Client: The target is a FeoA-like domain-containing ferrous iron transporter protein from Planctomycetota.

Target sequence: MVNSVVSLKTLLPGQFGEVFRLEGRPEDIHRLEEFGLGRGTRIEMFRAGNPCIVRMGSNKVCLRLDRALDVLVRSVG

Starting nanobody: QVQLVESGGGLVQAGGSLRLSCAASRRLNDYWIVAWFRQAPGKEREFVAKIKWSDGSTTYGDSVKGRFTISRDKGKNTVYLQMDSLKPEDTAVYYCAAESLLIRRINGDPYDYWGQGTQVTVSS

The predicted pose of the binder on its target:
Amino acid sequence: MVNSVVSLKTLLPGQFGEVFRLEGRPEDIHRLEEFGLGRGTRIEMFRAGNPCIVRMGSNKVCLRLDRALDVLVRSVG
Amino acid sequence: QVQLVESGGGLVQAGGSLRLSCAASRRLNDYWIVAWFRQAPGKEREFVAKIKWSDGSTTYGDSVKGRFTISRDKGKNTVYLQMDSLKPEDTAVYYCAAESLLIRRINGDPYDYWGQGTQVTVSS
Repeated sequence: MVNSVVSLKTLLPGQFGEVFRLEGRPEDIHRLEEFGLGRGTRIEMFRAGNPCIVRMGSNKVCLRLDRALDVLVRSVG
Repeated sequence: QVQLVESGGGLVQAGGSLRLSCAASRRLNDYWIVAWFRQAPGKEREFVAKIKWSDGSTTYGDSVKGRFTISRDKGKNTVYLQMDSLKPEDTAVYYCAAESLLIRRINGDPYDYWGQGTQVTVSS
């Protein structure tokens, strides 16, 4: 039940995470939050890599993270 | 939110030139792509040109290649569309749109931000 905090990019396809914290430039964090990728959002890794594809609810979302931007998640099994 | 404001439209004779501007309300960065679209009355919206904010690479629609040039000025946070050798068929409302490569929906319109449009009318 308790899960470690890991980078979203370490998730394997089929694994789930809950967004814990966003790290990066303020403008990039704002864009992610405006899109709906903020603290508490549940995601599933669909296709690993960069860009990666994650599932947010019923939508598949393409996410490209540069070196300065990280999405930290709690792994939820 | 990113707001986009177009300007520079107007009435011009065939063979003439216009330069459109698209100013962004928030500083764009290397994740951004800015594009121009146009829509004439009774027609579907047509892709005109796009520019990658990061390296300035460009793509043009077939109907405008060789006549239109898209460019950007990072200092002014603005994208331009230089339109030369204008034809009556270029008459349309021109829209600026923006897409972020950072995050986007796979099965949807990639451009989340749109300007209000600016009218270009080319008379013969």

Consultant: Every structure and binding outcome here is predicted, not measured.

Client: Numbering sequentially along each chain, is changing the binder's tyrosine 31 to tryptophan harmful or helpful?

Consultant: Neither, by prediction, so tyrosine stays. In CDR1, Tyr31 rests against the target's Asp28, Arg64 and Asp66, hydrogen bonding to Asp66. Tryptophan still touches Arg64 and Asp66 but bonds to Asp28 instead, perhaps an even trade.

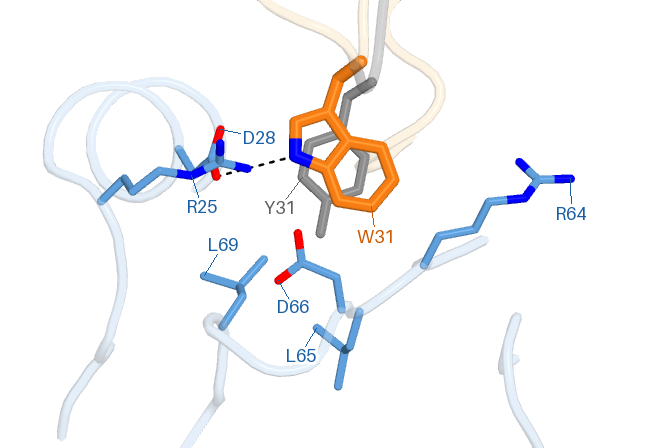
Tyrosine 31 to tryptophan near target Asp28, Arg64 and Asp66, with the old side chain gray, the new orange and target residues blue. Dashes in these pictures mark polar contacts in a single prediction; the discussion ignores those that don't recur across predictions.

Client: Does changing tryptophan 32 to tyrosine, with leucine 101 to threonine, weaken or strengthen the association?

Consultant: It strengthens it in the model, and this mutant becomes the incumbent. Binder position 32, in CDR1, has no steady target contact either way, and 101, in CDR3, only grazes the target's Arg64. The contacts don't explain the gain, and neither change can take sole credit.

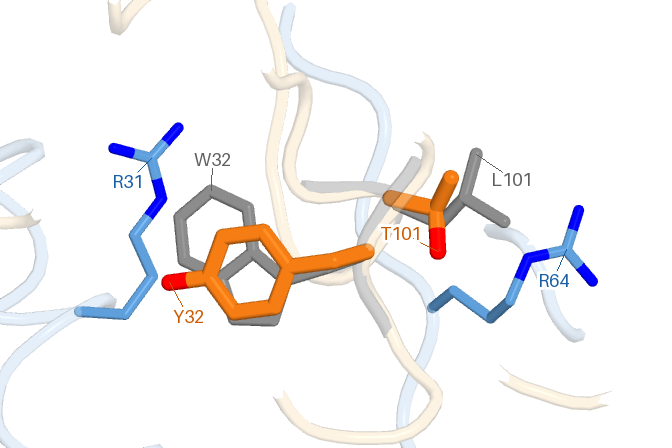
Tryptophan 32 to tyrosine and leucine 101 to threonine, with target Arg31 and Arg64.

Client: What's the verdict on asparagine 29 to aspartate?

Consultant: Very unfavourable, with much weaker predicted binding. Asn29 in CDR1 hydrogen bonds to the target's Asp28, whereas the mutant has no reliable placement. Aspartate probably fails by swapping a hydrogen bond donor for a repelling negative charge.

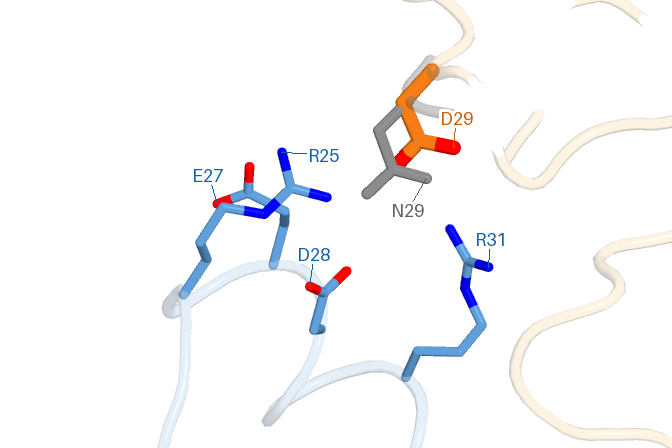
Asparagine 29 to aspartate, near target Glu27 and Asp28.

Client: Explain what tyrosine 31 to alanine does to binding.

Consultant: It impairs predicted binding. The incumbent's tyrosine lies against the target's Asp28 and Asp66, hydrogen bonding to Asp66 and to the backbone there and at Arg64. Alanine keeps none of this, presumably being too short.

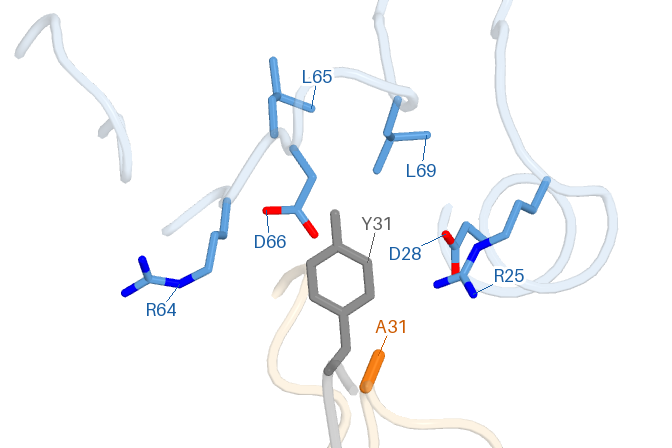
Tyrosine 31 to alanine, with target Asp28, Arg64 and Asp66.

Client: Is tyrosine 31 to phenylalanine, together with tyrosine 113 to phenylalanine, harmful or helpful?

Consultant: Very harmful, the prediction says. Phe31 loses steady contact with the target. In CDR3, Tyr113 hydrogen bonds to the target's Arg31 and Glu34, while phenylalanine merely leans on Arg31. Either missing hydroxyl could be responsible.

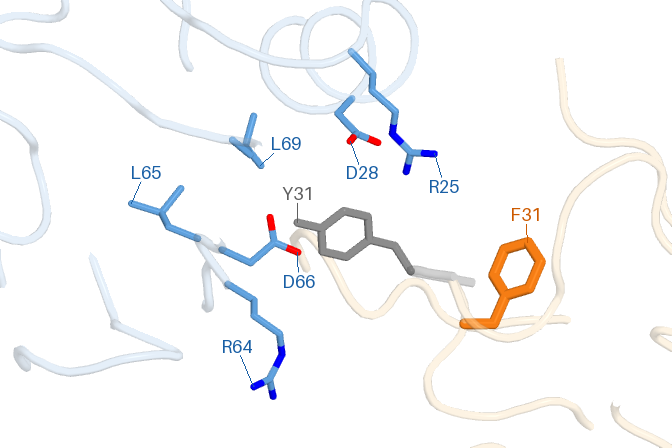
Tyrosine 31 to phenylalanine, with target Asp28, Arg64 and Asp66.

Client: Does serine 100 to glutamate, with isoleucine 103 to phenylalanine, weaken or strengthen the association?

Consultant: It is predicted to weaken it greatly. In CDR3, Ser100 touches the target's Arg31, and Ile103 nestles among Leu32, Phe35, Leu37, Val61 and Leu63. The mutant finds no convincing pose. The ring may overfill that hydrophobic pocket, though glutamate could also be at fault.

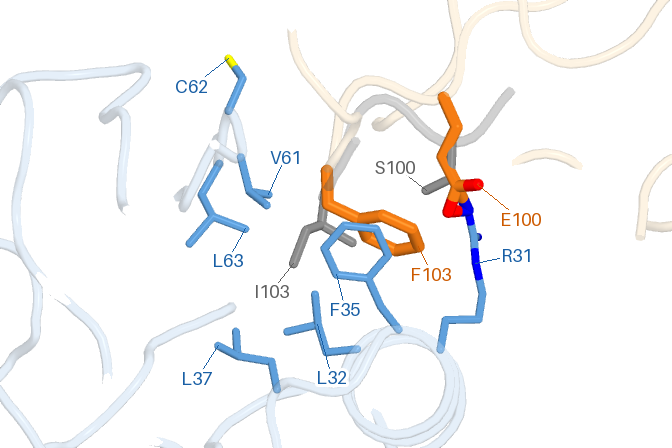
Serine 100 to glutamate and isoleucine 103 to phenylalanine, with target Arg31, Leu32, Phe35 and Val61.

Client: What's the verdict on isoleucine 103 to leucine?

Consultant: Strongly unfavourable for predicted binding. Isoleucine fills that pocket and bonds through its backbone to the target's Arg31; with leucine, no dependable complex emerges. Their size and greasiness match, so the pocket seems to select for branching pattern.

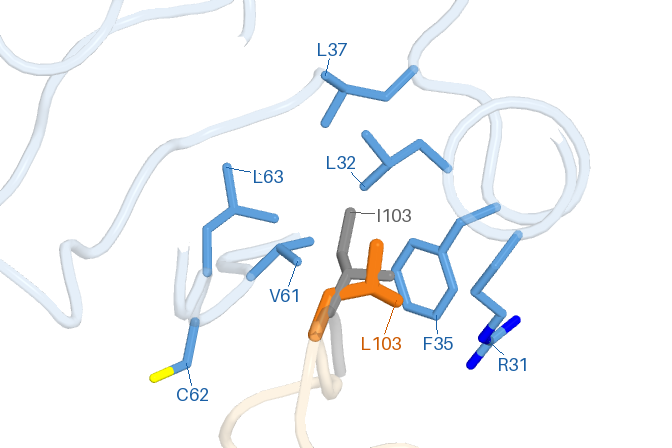
Isoleucine 103 to leucine, among target Leu32, Phe35, Leu37, Val61 and Leu63.

Client: Explain what leucine 102 to lysine does.

Consultant: It severely impairs modelled binding. Leu102 in CDR3 sits against the target's Asp28, Arg31, Leu32 and Leu69 and pairs backbones with Arg64. The lysine mutant cannot be placed with confidence. Burying a charge beside those leucines is probably costly, even with Asp28 nearby.

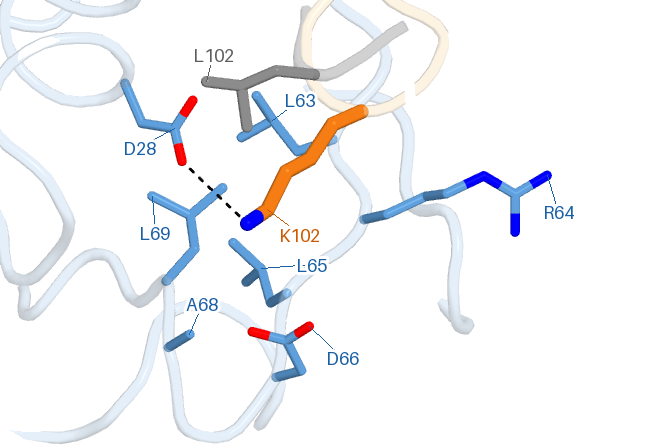
Leucine 102 to lysine, near target Asp28, Arg64 and Leu69.

Client: Is threonine 101 to phenylalanine harmful or helpful?

Consultant: Harmful, going by the prediction. Both residues just brush the target's Arg64, so the ring adds bulk without new packing. The contacts don't account for the decline.

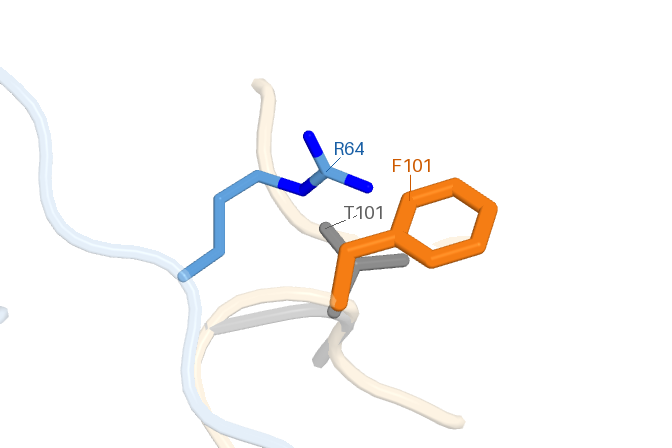
Threonine 101 to phenylalanine, beside target Arg64.

Client: Does tyrosine 31 to phenylalanine alone weaken or strengthen the association?

Consultant: It weakens it sharply in the model, leaving no trustworthy pose. Only the hydroxyl that bonds around the target's Asp66 is removed. Since tryptophan was tolerated, a ring here seems to need a hydrogen bond donor. Why alanine suffers less is unclear.

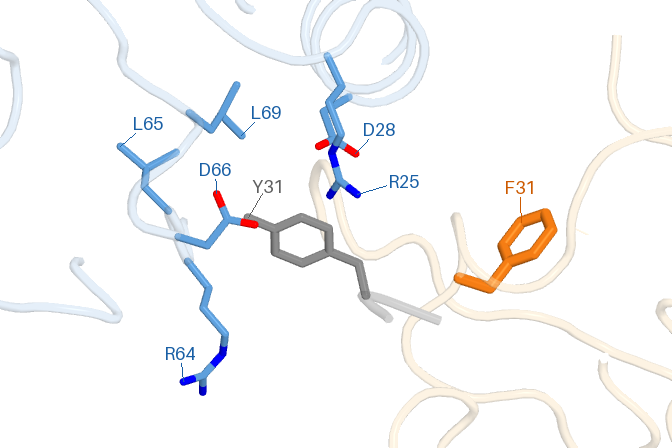
Tyrosine 31 to phenylalanine, laid onto the incumbent's pose near target Asp28, Arg64 and Asp66.

Client: What's the verdict on serine 100 to asparagine?

Consultant: Favourable: predicted binding improves, making this the incumbent. Asn100 keeps serine's contact with the target's Arg31 and adds a backbone hydrogen bond to it. The binder's Tyr31 loses its bond to Asp66's backbone, but it and Leu102 now press on the target's Arg64, and Thr101 hydrogen bonds there. The loop may be better seated.

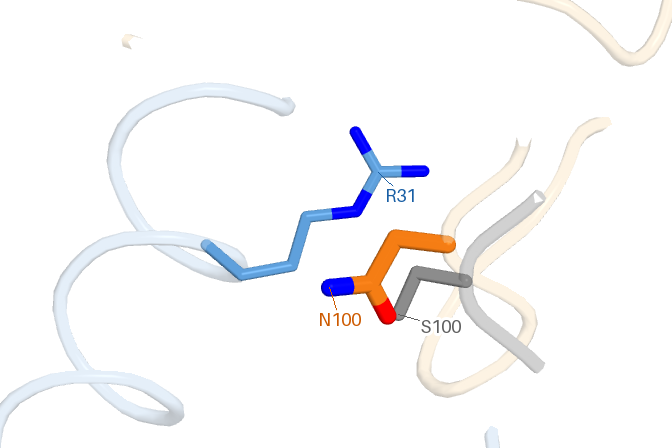
Serine 100 to asparagine, beside target Arg31.

Client: Explain what leucine 102 to isoleucine does.

Consultant: It impairs computed binding. Isoleucine keeps most of leucine's contacts, including the backbone pairing, but stops packing against the target's Arg64. The binder's Ile103 also loses target Leu37, and Tyr113 no longer rests on Glu34. Branching nearer the backbone may shift the loop.

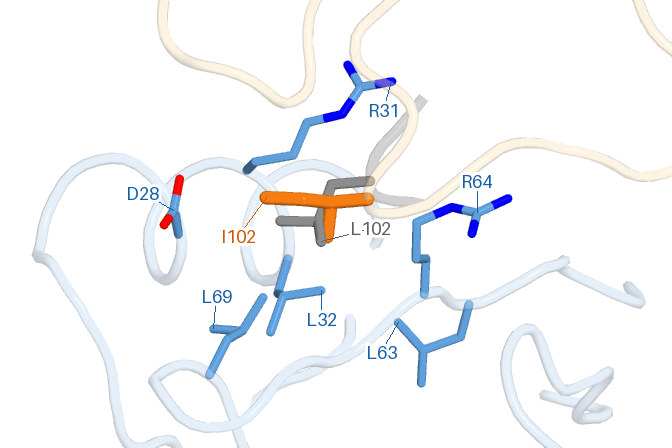
Leucine 102 to isoleucine, with target Arg31, Leu32, Arg64 and Leu69.

Client: Is asparagine 100 to aspartate harmful or helpful?

Consultant: Very harmful, as modelled. Aspartate gains a salt bridge to the target's Arg31 but loses the backbone hydrogen bond, and Tyr113's packing on target Glu34 goes too. Serine managed without that bond, so charge may be the trouble: the binder's Asp112 already pairs with this arginine.

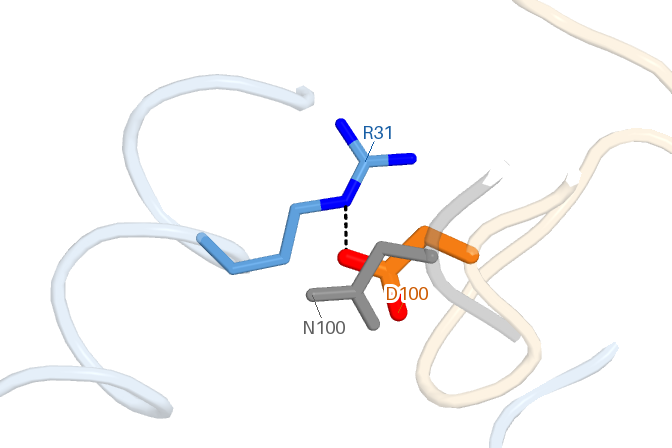
Asparagine 100 to aspartate, beside target Arg31.

Client: Does threonine 101 to proline, with aspartate 112 to valine, weaken or strengthen the association?

Consultant: It is expected to weaken it greatly, and no credible pose remains. Thr101 had hydrogen bonded to the target's Arg64, and Asp112 in CDR3 had formed the salt bridge with Arg31. Neither replacement offers a polar side chain, and proline may distort the loop, but their effects can't be separated.

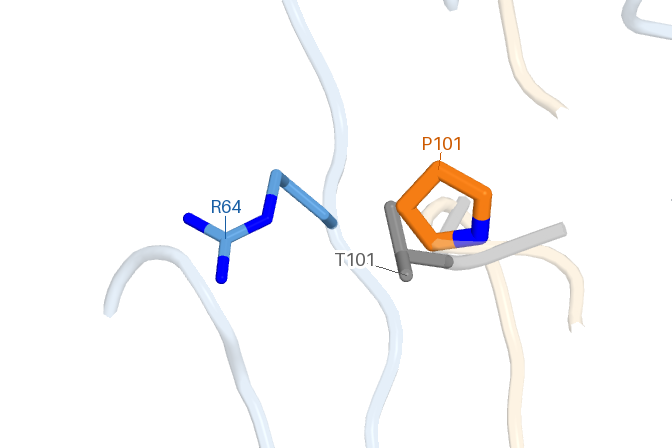
Threonine 101 to proline, beside target Arg64.

Client: What's the verdict on arginine 105 to glutamate plus tyrosine 113 to threonine?

Consultant: Unfavourable, with weaker predicted binding. Arg105 in CDR3 lies against the target's Phe35, whereas glutamate only skims Phe35, Lys60 and Val61. Thr113 gives up tyrosine's hydrogen bonds to target Arg31 and Glu34. Both replacements may lack reach, and either could explain the drop.

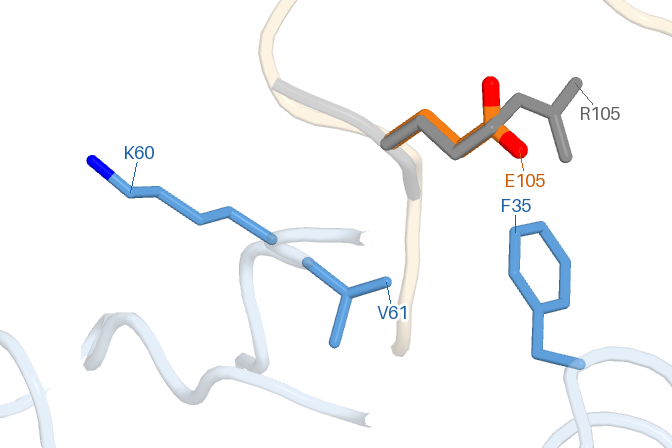
Arginine 105 to glutamate, near target Phe35, Lys60 and Val61.

Client: Explain what arginine 104 to glutamate does.

Consultant: It enhances predicted binding and gives a new incumbent. Either residue at this CDR3 position pairs backbones with the target's Cys62. The binder's Ile106 stops touching Cys62, and Thr101 trades its hydrogen bond to target Arg64 for a backbone one. Contacts don't explain the gain, though a negative charge may suit nearby Arg64 better.

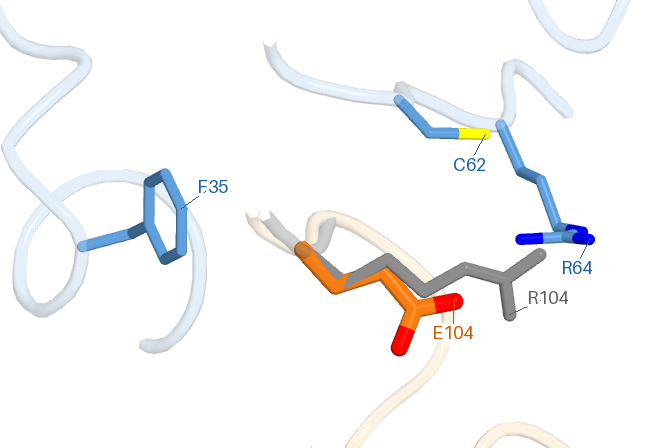
Arginine 104 to glutamate, with target Phe35, Cys62 and Arg64.

Client: Which design is best overall?

Consultant: This incumbent, carrying Tyr32, Asn100, Thr101 and Glu104. It is predicted to bind far better than the start, with moderate confidence in the interface.

Final sequence: QVQLVESGGGLVQAGGSLRLSCAASRRLNDYYIVAWFRQAPGKEREFVAKIKWSDGSTTYGDSVKGRFTISRDKGKNTVYLQMDSLKPEDTAVYYCAAENTLIERINGDPYDYWGQGTQVTVSS

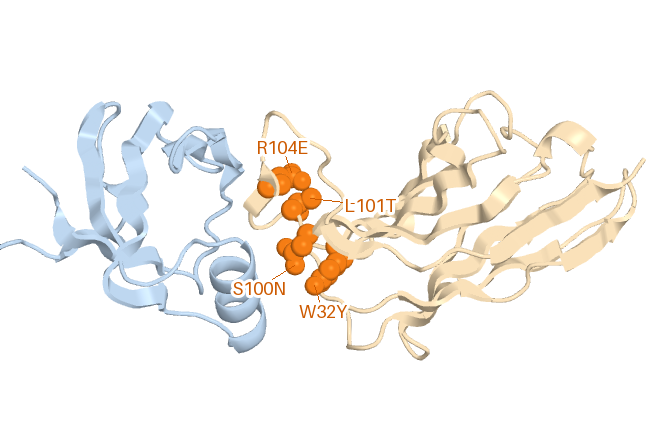
The whole final complex, target pale blue and binder pale orange, with side chains that differ from the start as orange spheres.

Client: What does this target want from a binder?

Consultant: The predictions favor a CDR3 whose positions 102, 104 and 106 pair backbones with the target's Arg64, Cys62 and Lys60. Leucine at 102 and isoleucine at 103 supply the hydrophobic core, and even their isomers fare worse. Glutamate is preferred to arginine at 104.

Around that core, they favor neutral asparagine at 29 and 100, and a hydrogen-bonding aromatic at binder position 31 facing the target's aspartates. Thr101, Arg105, Asp112 and Tyr113 are worth keeping, though the last three were only changed in pairs. They disfavor aspartate at 29 or 100, lysine at 102, phenylalanine at 101, and phenylalanine or alanine at 31.